Engineer: The target is the cell division protein ZapA from Oceanospirillaceae: MSQDARTVTVKLLDKEYTISCPDGAEAELLASADYLDAKMREIKTSGKIVGLERIAVMAALNMSHELIRSREQSRSSVEMQLRRLGHKIDQSLERMEQPDTPPENLS

The starting binder is an antibody Fv: VH: QVQLQQSGAELVRPGTSVKMSCKAAGYTFTDSDIGWIKQRPGHGLEWIGDINPADGITNYNEKFKVKATLTADTSSVTAYMQLSSLTSEDSAIYYCTRNFMEILLYWGQGTLVTVSA VL: DIVMTQSPSSLAMSVGQKVTLSCKSSQSLLDSDGSNLNLAWYQQKPGQSPKMLVYFTTKRYSGVPDRFIGSGSGTDFTLTISSVQAEDLADYFCQQTLSSPLTFGAGTKLELK

Backbone model:
Amino acid sequence: MSQDARTVTVKLLDKEYTISCPDGAEAELLASADYLDAKMREIKTSGKIVGLERIAVMAALNMSHELIRSREQSRSSVEMQLRRLGHKIDQSLERMEQPDTPPENLS
Amino acid sequence: QVQLQQSGAELVRPGTSVKMSCKAAGYTFTDSDIGWIKQRPGHGLEWIGDINPADGITNYNEKFKVKATLTADTSSVTAYMQLSSLTSEDSAIYYCTRNFMEILLYWGQGTLVTVSA
Amino acid sequence: DIVMTQSPSSLAMSVGQKVTLSCKSSQSLLDSDGSNLNLAWYQQKPGQSPKMLVYFTTKRYSGVPDRFIGSGSGTDFTLTISSVQAEDLADYFCQQTLSSPLTFGAGTKLELK
Repeated sequence: MSQDARTVTVKLLDKEYTISCPDGAEAELLASADYLDAKMREIKTSGKIVGLERIAVMAALNMSHELIRSREQSRSSVEMQLRRLGHKIDQSLERMEQPDTPPENLS
Repeated sequence: QVQLQQSGAELVRPGTSVKMSCKAAGYTFTDSDIGWIKQRPGHGLEWIGDINPADGITNYNEKFKVKATLTADTSSVTAYMQLSSLTSEDSAIYYCTRNFMEILLYWGQGTLVTVSA
Repeated sequence: DIVMTQSPSSLAMSVGQKVTLSCKSSQSLLDSDGSNLNLAWYQQKPGQSPKMLVYFTTKRYSGVPDRFIGSGSGTDFTLTISSVQAEDLADYFCQQTLSSPLTFGAGTKLELK
């Protein structure tokens, strides 16, 4: 067995995910997770959708619509970045381990 | 370790061209855009443009569209910027960057260009 | 083009003091869906290239000390250093990350008093 790949821990709506990370991709994955988390938090704050899975699906749909509109505006660099983000997230989620989640302080 | 290693300082004459390089290491070169930034004392930081190494597509700041030409060579894992028709206004430090969503995550060490008669 | 205005242009402080740097944009840096504020901060020490410090207004880059606190809303942004250390003496630049052309503030120079 080769040395384990590097991992990063990301947070999505305060739940942690430990994800395999190719060499040199840590900063991009952290920034990608922060981007997605912000989209998911905006959906959660609206109060219209409940549940992590539904919020994640809506965020994915919204990002897909943004990608389609960006493509129609002929912005290939932006489109490529969004595709790279989606691909890296899909790969990371397929390998996801479940880290310990500390108790949250509810108020 | 992500590294962007830029070519050495250039001392050039007005009216000529210069081509500088930015060699990437420690990540998949085609996964990120390479940006270019100009820094002159007293003029702050200016974005010149960026290039997607995967397909060679470029975006330029309109201010630099005639001045700068961006290219990338995936086989040598190197991005290039050529500045044409040099004047004293082109004397500056030029940085390459590894970009994510217009965020400049990593910066090369800079290439000093001095345009002198 | 989005104009970024930083103030002050320079600031002299003693080690241990709290420092607040200001950055203002000529238009909102909020994503159209209201989710992200597209503002980054960079630190440049003398003789060095800039380094990523904060992105998306509040997110510290890996390895950046907790004393660096980014905040803001709409068009008004701050970088706060809660207790300045000698190694924090540098130039600080803000950058809008919303749209092309990418634009930067003129910088704030933090000096030892």

Where do they meet?

Analyst: Mainly along a target helix, from Ala27 to Glu42, and at Gly24 in the preceding loop. VH covers the end around Glu28, while VL covers Asp34, Tyr35 and Lys39. Numbering is sequential along each chain. All structures and outcomes here are model predictions, plausible but untested.

Engineer: What do VH Arg98Tyr and VL Lys59Arg together do to affinity?

Analyst: They are predicted to lower it sharply. In the parent, our best design so far, Arg98 in CDR-H3 forms a salt bridge with target Glu28 and hydrogen-bonds to the Gly24 backbone, while Lys59 in CDR-L2 rests against target Asp34. The variant has no reliable pose. Losing the arginine's charge is a plausible cause, but this trial cannot separate the replacements.

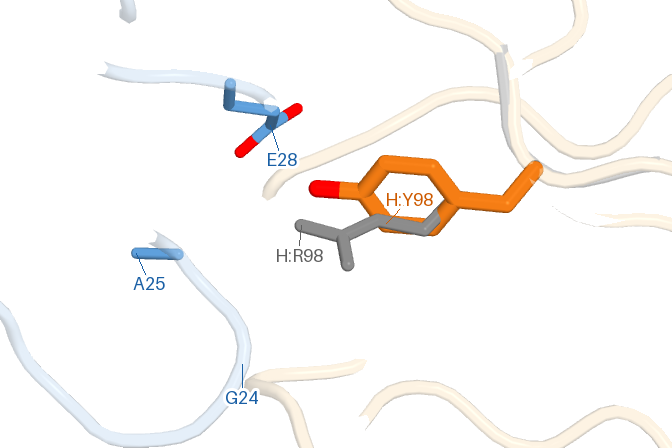
VH Arg98Tyr, overlaid on the parent's pose near target Gly24, Ala25 and Glu28, with the old side chain gray, the new orange and target residues blue. Dashes in these pictures mark polar contacts in a single prediction; the text goes by what most predictions agree on, which may be fewer bonds.

Engineer: Does VH Ser32Ala favour binding or disfavour it?

Analyst: Neither, the model suggests. This CDR-H1 serine hydrogen-bonds to target Glu28; alanine only grazes it, and the pose shifts. The bond appears dispensable, so the parent stays.

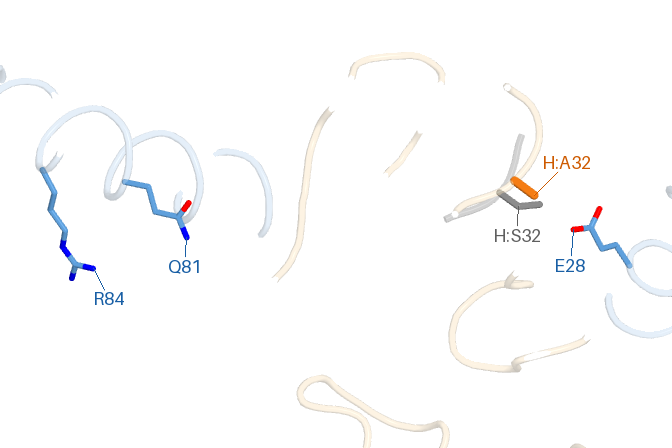
VH Ser32Ala with target Glu28, Gln81 and Arg84.

Engineer: What happens to binding with VL Tyr61Val?

Analyst: It is predicted to deteriorate. The CDR-L2 tyrosine packs against target Ala27, whereas valine makes no lasting contact and the binder moves. Reaching such a small target side chain probably takes more length than valine has.

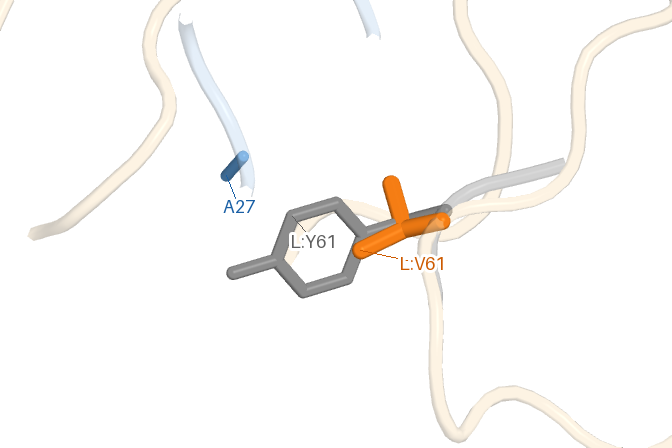
VL Tyr61Val with target Ala27.

Engineer: What is the expected affinity change for VL Tyr55His?

Analyst: A large predicted decrease. This framework tyrosine lies against target Ala31 and Asp34 and hydrogen-bonds to the aspartate. With histidine, the model cannot place the binder confidently. The shorter, more polar ring presumably cannot supply both the packing and the bond.

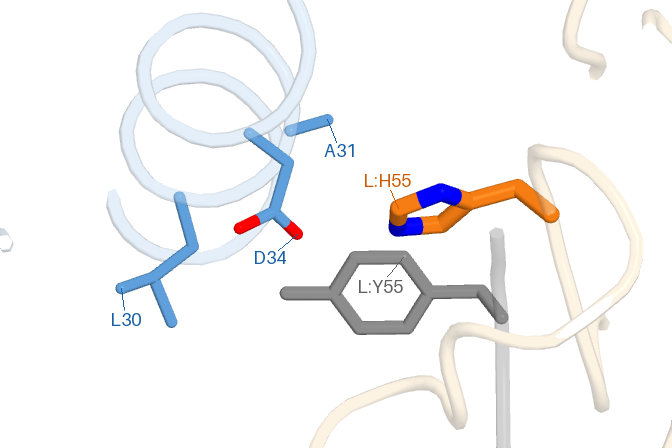
VL Tyr55His with target Leu30, Ala31 and Asp34.

Engineer: What do VL Asp31Gly and VL Phe56Ala do to affinity?

Analyst: They lower it, in the model. Glycine gives up the CDR-L1 salt bridge to target Lys39. In CDR-L2, phenylalanine packs against target Asp34 and Tyr35, but alanine reaches only Tyr35. As the pose shifts, VL Leu37 gains packing and VL Ser35 loses it. Either replacement could be responsible.

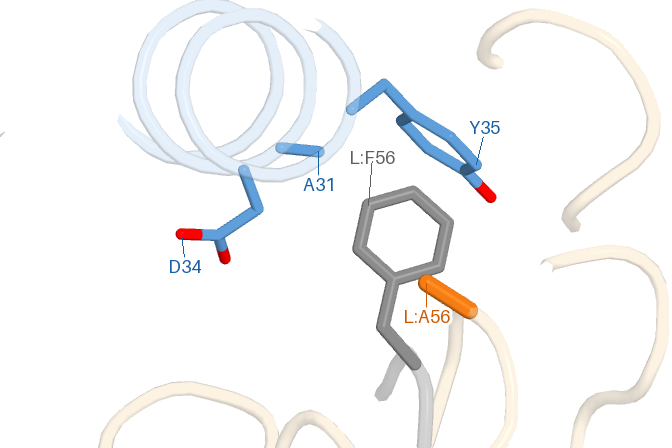
VL Phe56Ala with target Ala31, Asp34 and Tyr35.

Engineer: Do VH Tyr106Met and VL Phe56Leu favour binding?

Analyst: The prediction is that they disfavour it. Tyr106 in CDR-H3 normally covers target Ala27, and Phe56 covers target Asp34 and Tyr35. No dependable pose emerges without them. Greasy side chains may be poor substitutes for flat rings here, though the individual costs are unknown.

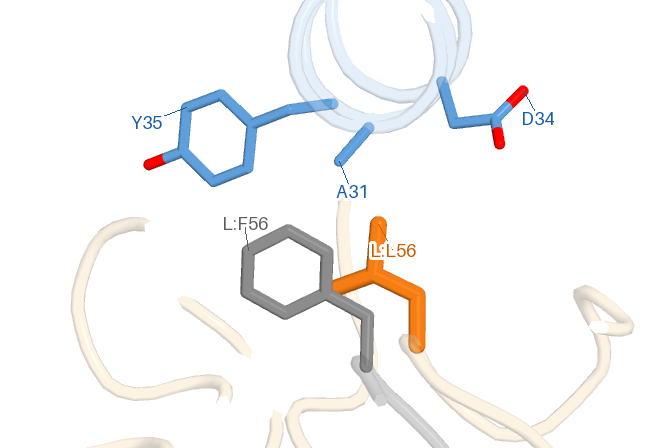
VL Phe56Leu with target Ala31, Asp34 and Tyr35.

Engineer: What happens when the binder carries VL Gly34Tyr?

Analyst: Predicted binding stays level. Both residues merely brush target Glu42 from CDR-L1. VL Leu37 gains packing on target Tyr35 and Ala38, but VL Asp31 loses its salt bridge, VL Ser35 loses some packing, and VL Asp33 nears the like-charged Glu42. These changes may cancel, and the parent stays.

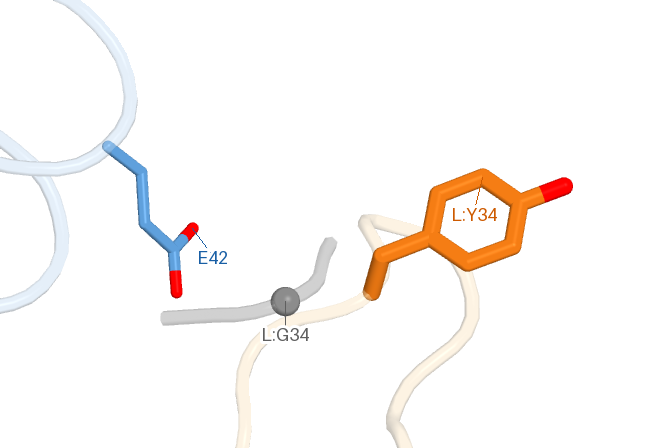
VL Gly34Tyr with target Glu42.

Engineer: What affinity change is expected for VL Phe56Ser?

Analyst: A steep computed decrease, with no trustworthy pose. This trial isolates position 56, suggesting that the ring's packing on target Asp34 and Tyr35 matters. The contacts don't explain why the earlier pair containing alanine suffers less.

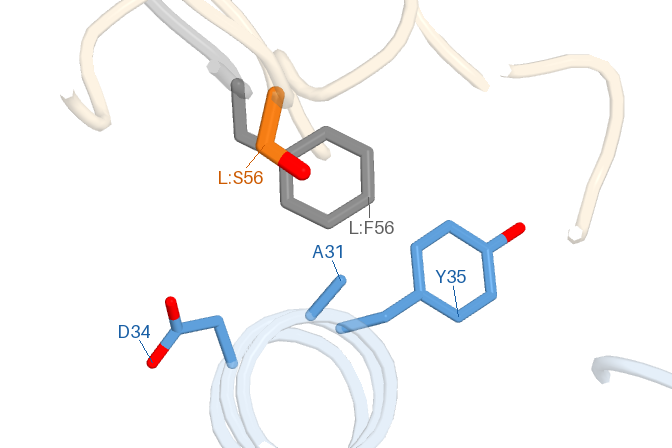
VL Phe56Ser with target Ala31, Asp34 and Tyr35.

Engineer: What do VH Ser32Lys and VH Asn52Asp do to affinity?

Analyst: They are expected to lower it. Lysine trades serine's hydrogen bond for packing on target Glu28, without forming a salt bridge, and VH Arg98 stops packing there. Position 52, in CDR-H2, makes no stable target contact either way. Opposite charges need not pair just because they are close, but the cause of the decline is unclear.

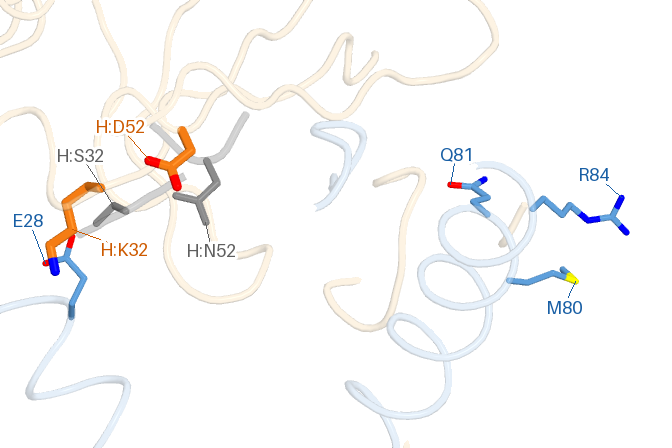
VH Ser32Lys and VH Asn52Asp with target Glu28, Met80, Gln81 and Arg84.

Engineer: Does VL Asp33Pro favour binding or disfavour it?

Analyst: Neither, by the prediction. The CDR-L1 aspartate forms a salt bridge with target Lys39 but sits near negatively charged Glu66; proline hardly reaches either. In the shifted pose, VL Ser35 trades packing for a hydrogen bond to target Glu42, and VL Leu37 gains packing. Those gains and reduced repulsion may offset the lost bridge. The parent is unchanged.

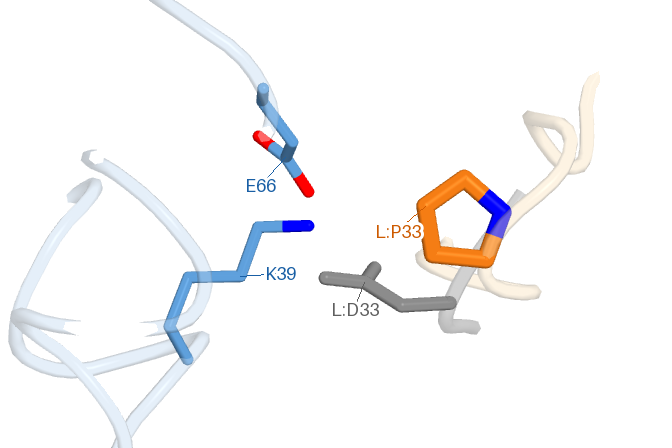
VL Asp33Pro with target Lys39 and Glu66.

Engineer: What happens to binding with VH Phe100His and VL Tyr61Phe?

Analyst: It is predicted to improve, and this becomes the parent. Phe100 in CDR-H3 packs against target Glu28, Ala31 and Ser32. Histidine keeps the Glu28 packing and hydrogen-bonds to that residue's backbone and to target Ser32. VL Phe61 still covers target Ala27. The pose shifts, bringing VH Met101 onto target Ala31 and breaking VH Ser32's hydrogen bond. A polar ring plausibly suits this polar patch, but the replacements share the credit.

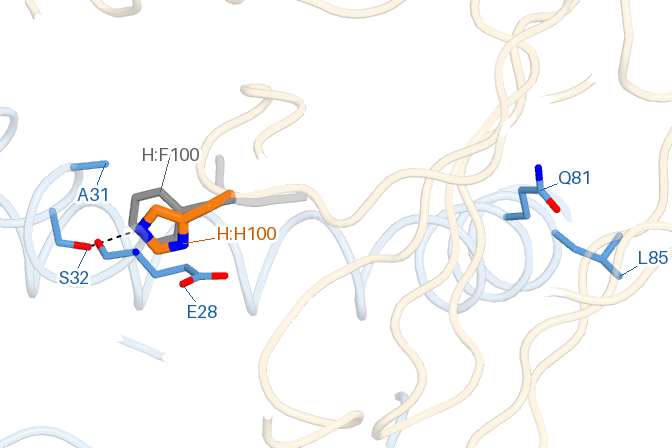
VH Phe100His with target Glu28, Ala31, Ser32, Gln81 and Leu85.

Engineer: What is the expected affinity change for VH Ser32Ile?

Analyst: A predicted increase, so it is carried forward. Serine now only skims target Glu28, whereas isoleucine packs against it, although VH Arg98 gives up its own packing there. Glutamate has a hydrocarbon stem, which a branched nonpolar side chain probably covers well. Lysine also packs there, but brings a charge and appears only alongside another replacement in the earlier parent.

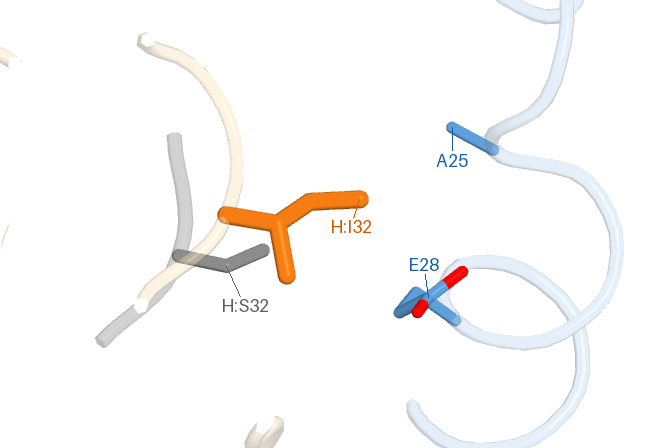
VH Ser32Ile with target Ala25 and Glu28.

Engineer: What does VL Asn36Val do to affinity?

Analyst: It raises modelled affinity and joins the parent. This CDR-L1 asparagine sits loosely beside target Asp34, Tyr35 and Ala38. Valine packs against Tyr35, and its nonpolar surface likely suits that ring better than an amide does.

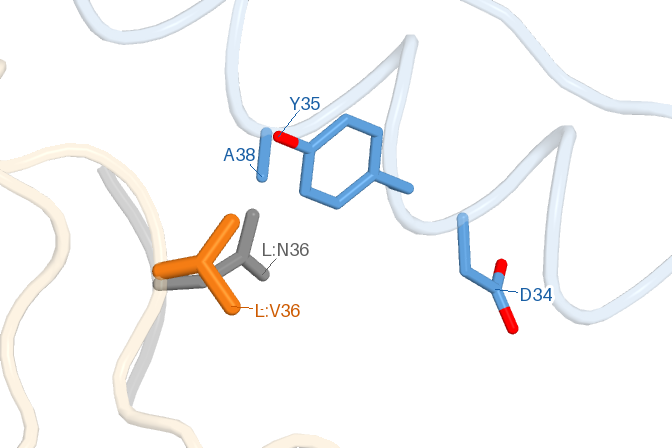
VL Asn36Val with target Asp34, Tyr35 and Ala38.

Engineer: Do VH Tyr106Val and VL Gly34Asp favour binding?

Analyst: They strongly disfavour it, according to the model. Valine loses tyrosine's contact with target Ala27. Aspartate, like glycine, only grazes target Glu42, though it adds negative charge nearby. Lost packing, repulsion or both could contribute.

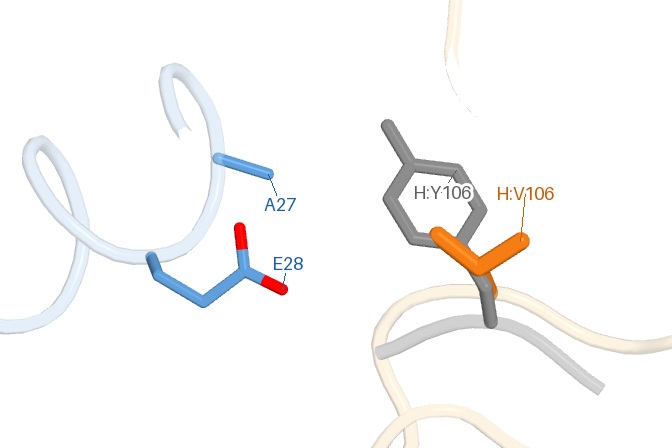
VH Tyr106Val with target Ala27 and Glu28.

Engineer: What happens to binding with VH Tyr106Asp and VL Asp33Asn?

Analyst: Predicted binding deteriorates, so the parent stays. Aspartate leaves target Ala27 without the tyrosine's cover. Asparagine loses the salt bridge and packing with target Lys39, though VL Ser35 gains a hydrogen bond to target Glu42. Since proline is tolerated at VL position 33 in an earlier parent, losing the tyrosine is the likelier cause.

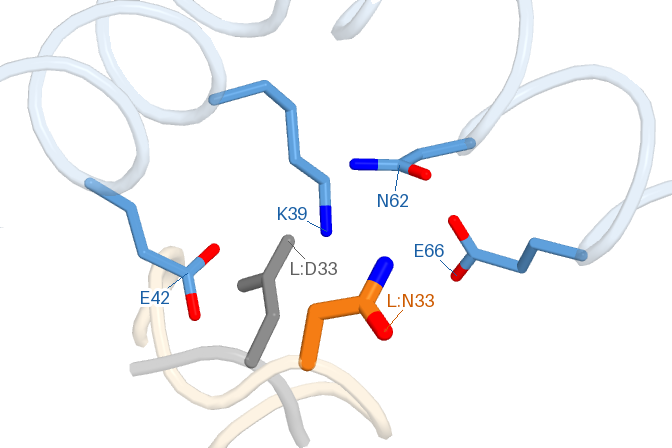
VL Asp33Asn with target Lys39, Glu42, Asn62 and Glu66.

Engineer: Which design is best overall?

Analyst: The one carrying VH Ser32Ile, VH Phe100His, VL Asn36Val and VL Tyr61Phe: VH: QVQLQQSGAELVRPGTSVKMSCKAAGYTFTDIDIGWIKQRPGHGLEWIGDINPADGITNYNEKFKVKATLTADTSSVTAYMQLSSLTSEDSAIYYCTRNHMEILLYWGQGTLVTVSA VL: DIVMTQSPSSLAMSVGQKVTLSCKSSQSLLDSDGSVLNLAWYQQKPGQSPKMLVYFTTKRFSGVPDRFIGSGSGTDFTLTISSVQAEDLADYFCQQTLSSPLTFGAGTKLELK

Its predicted binding is far better than the starting design's, with moderate confidence in the interface.

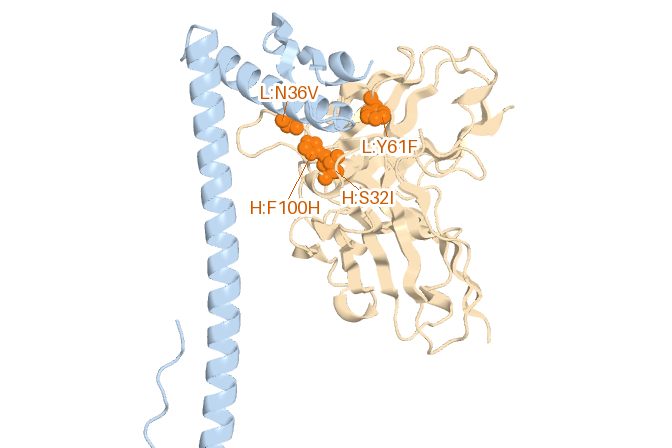
The final complex, with the target pale blue, the binder pale orange and side chains that differ from the start as orange spheres.

Engineer: So what does this target want from a binder?

Analyst: The predictions favour aromatic rings along its helix: VL Tyr55 on target Ala31 and Asp34, VL Phe56 on Asp34 and Tyr35, and VL Phe61 or Tyr61 on Ala27. VH Tyr106 probably belongs with them, though it is never replaced alone.

Around target Glu28, they favour VH Arg98 for charge pairing, VH His100 for hydrogen bonds and VH Ile32 for packing, with the first two supported only by paired trials. Target Tyr35 suits nonpolar neighbours such as VL Val36 and VH Met101.

The CDR-L1 edge near target Lys39 and Glu42 looks more forgiving, since either salt bridge can be lost when other contacts form. The main things to avoid are shrinking the aromatic side chains at VL 55, 56 and 61 and, probably, removing the ring at VH 106 or the positive charge at VH 98.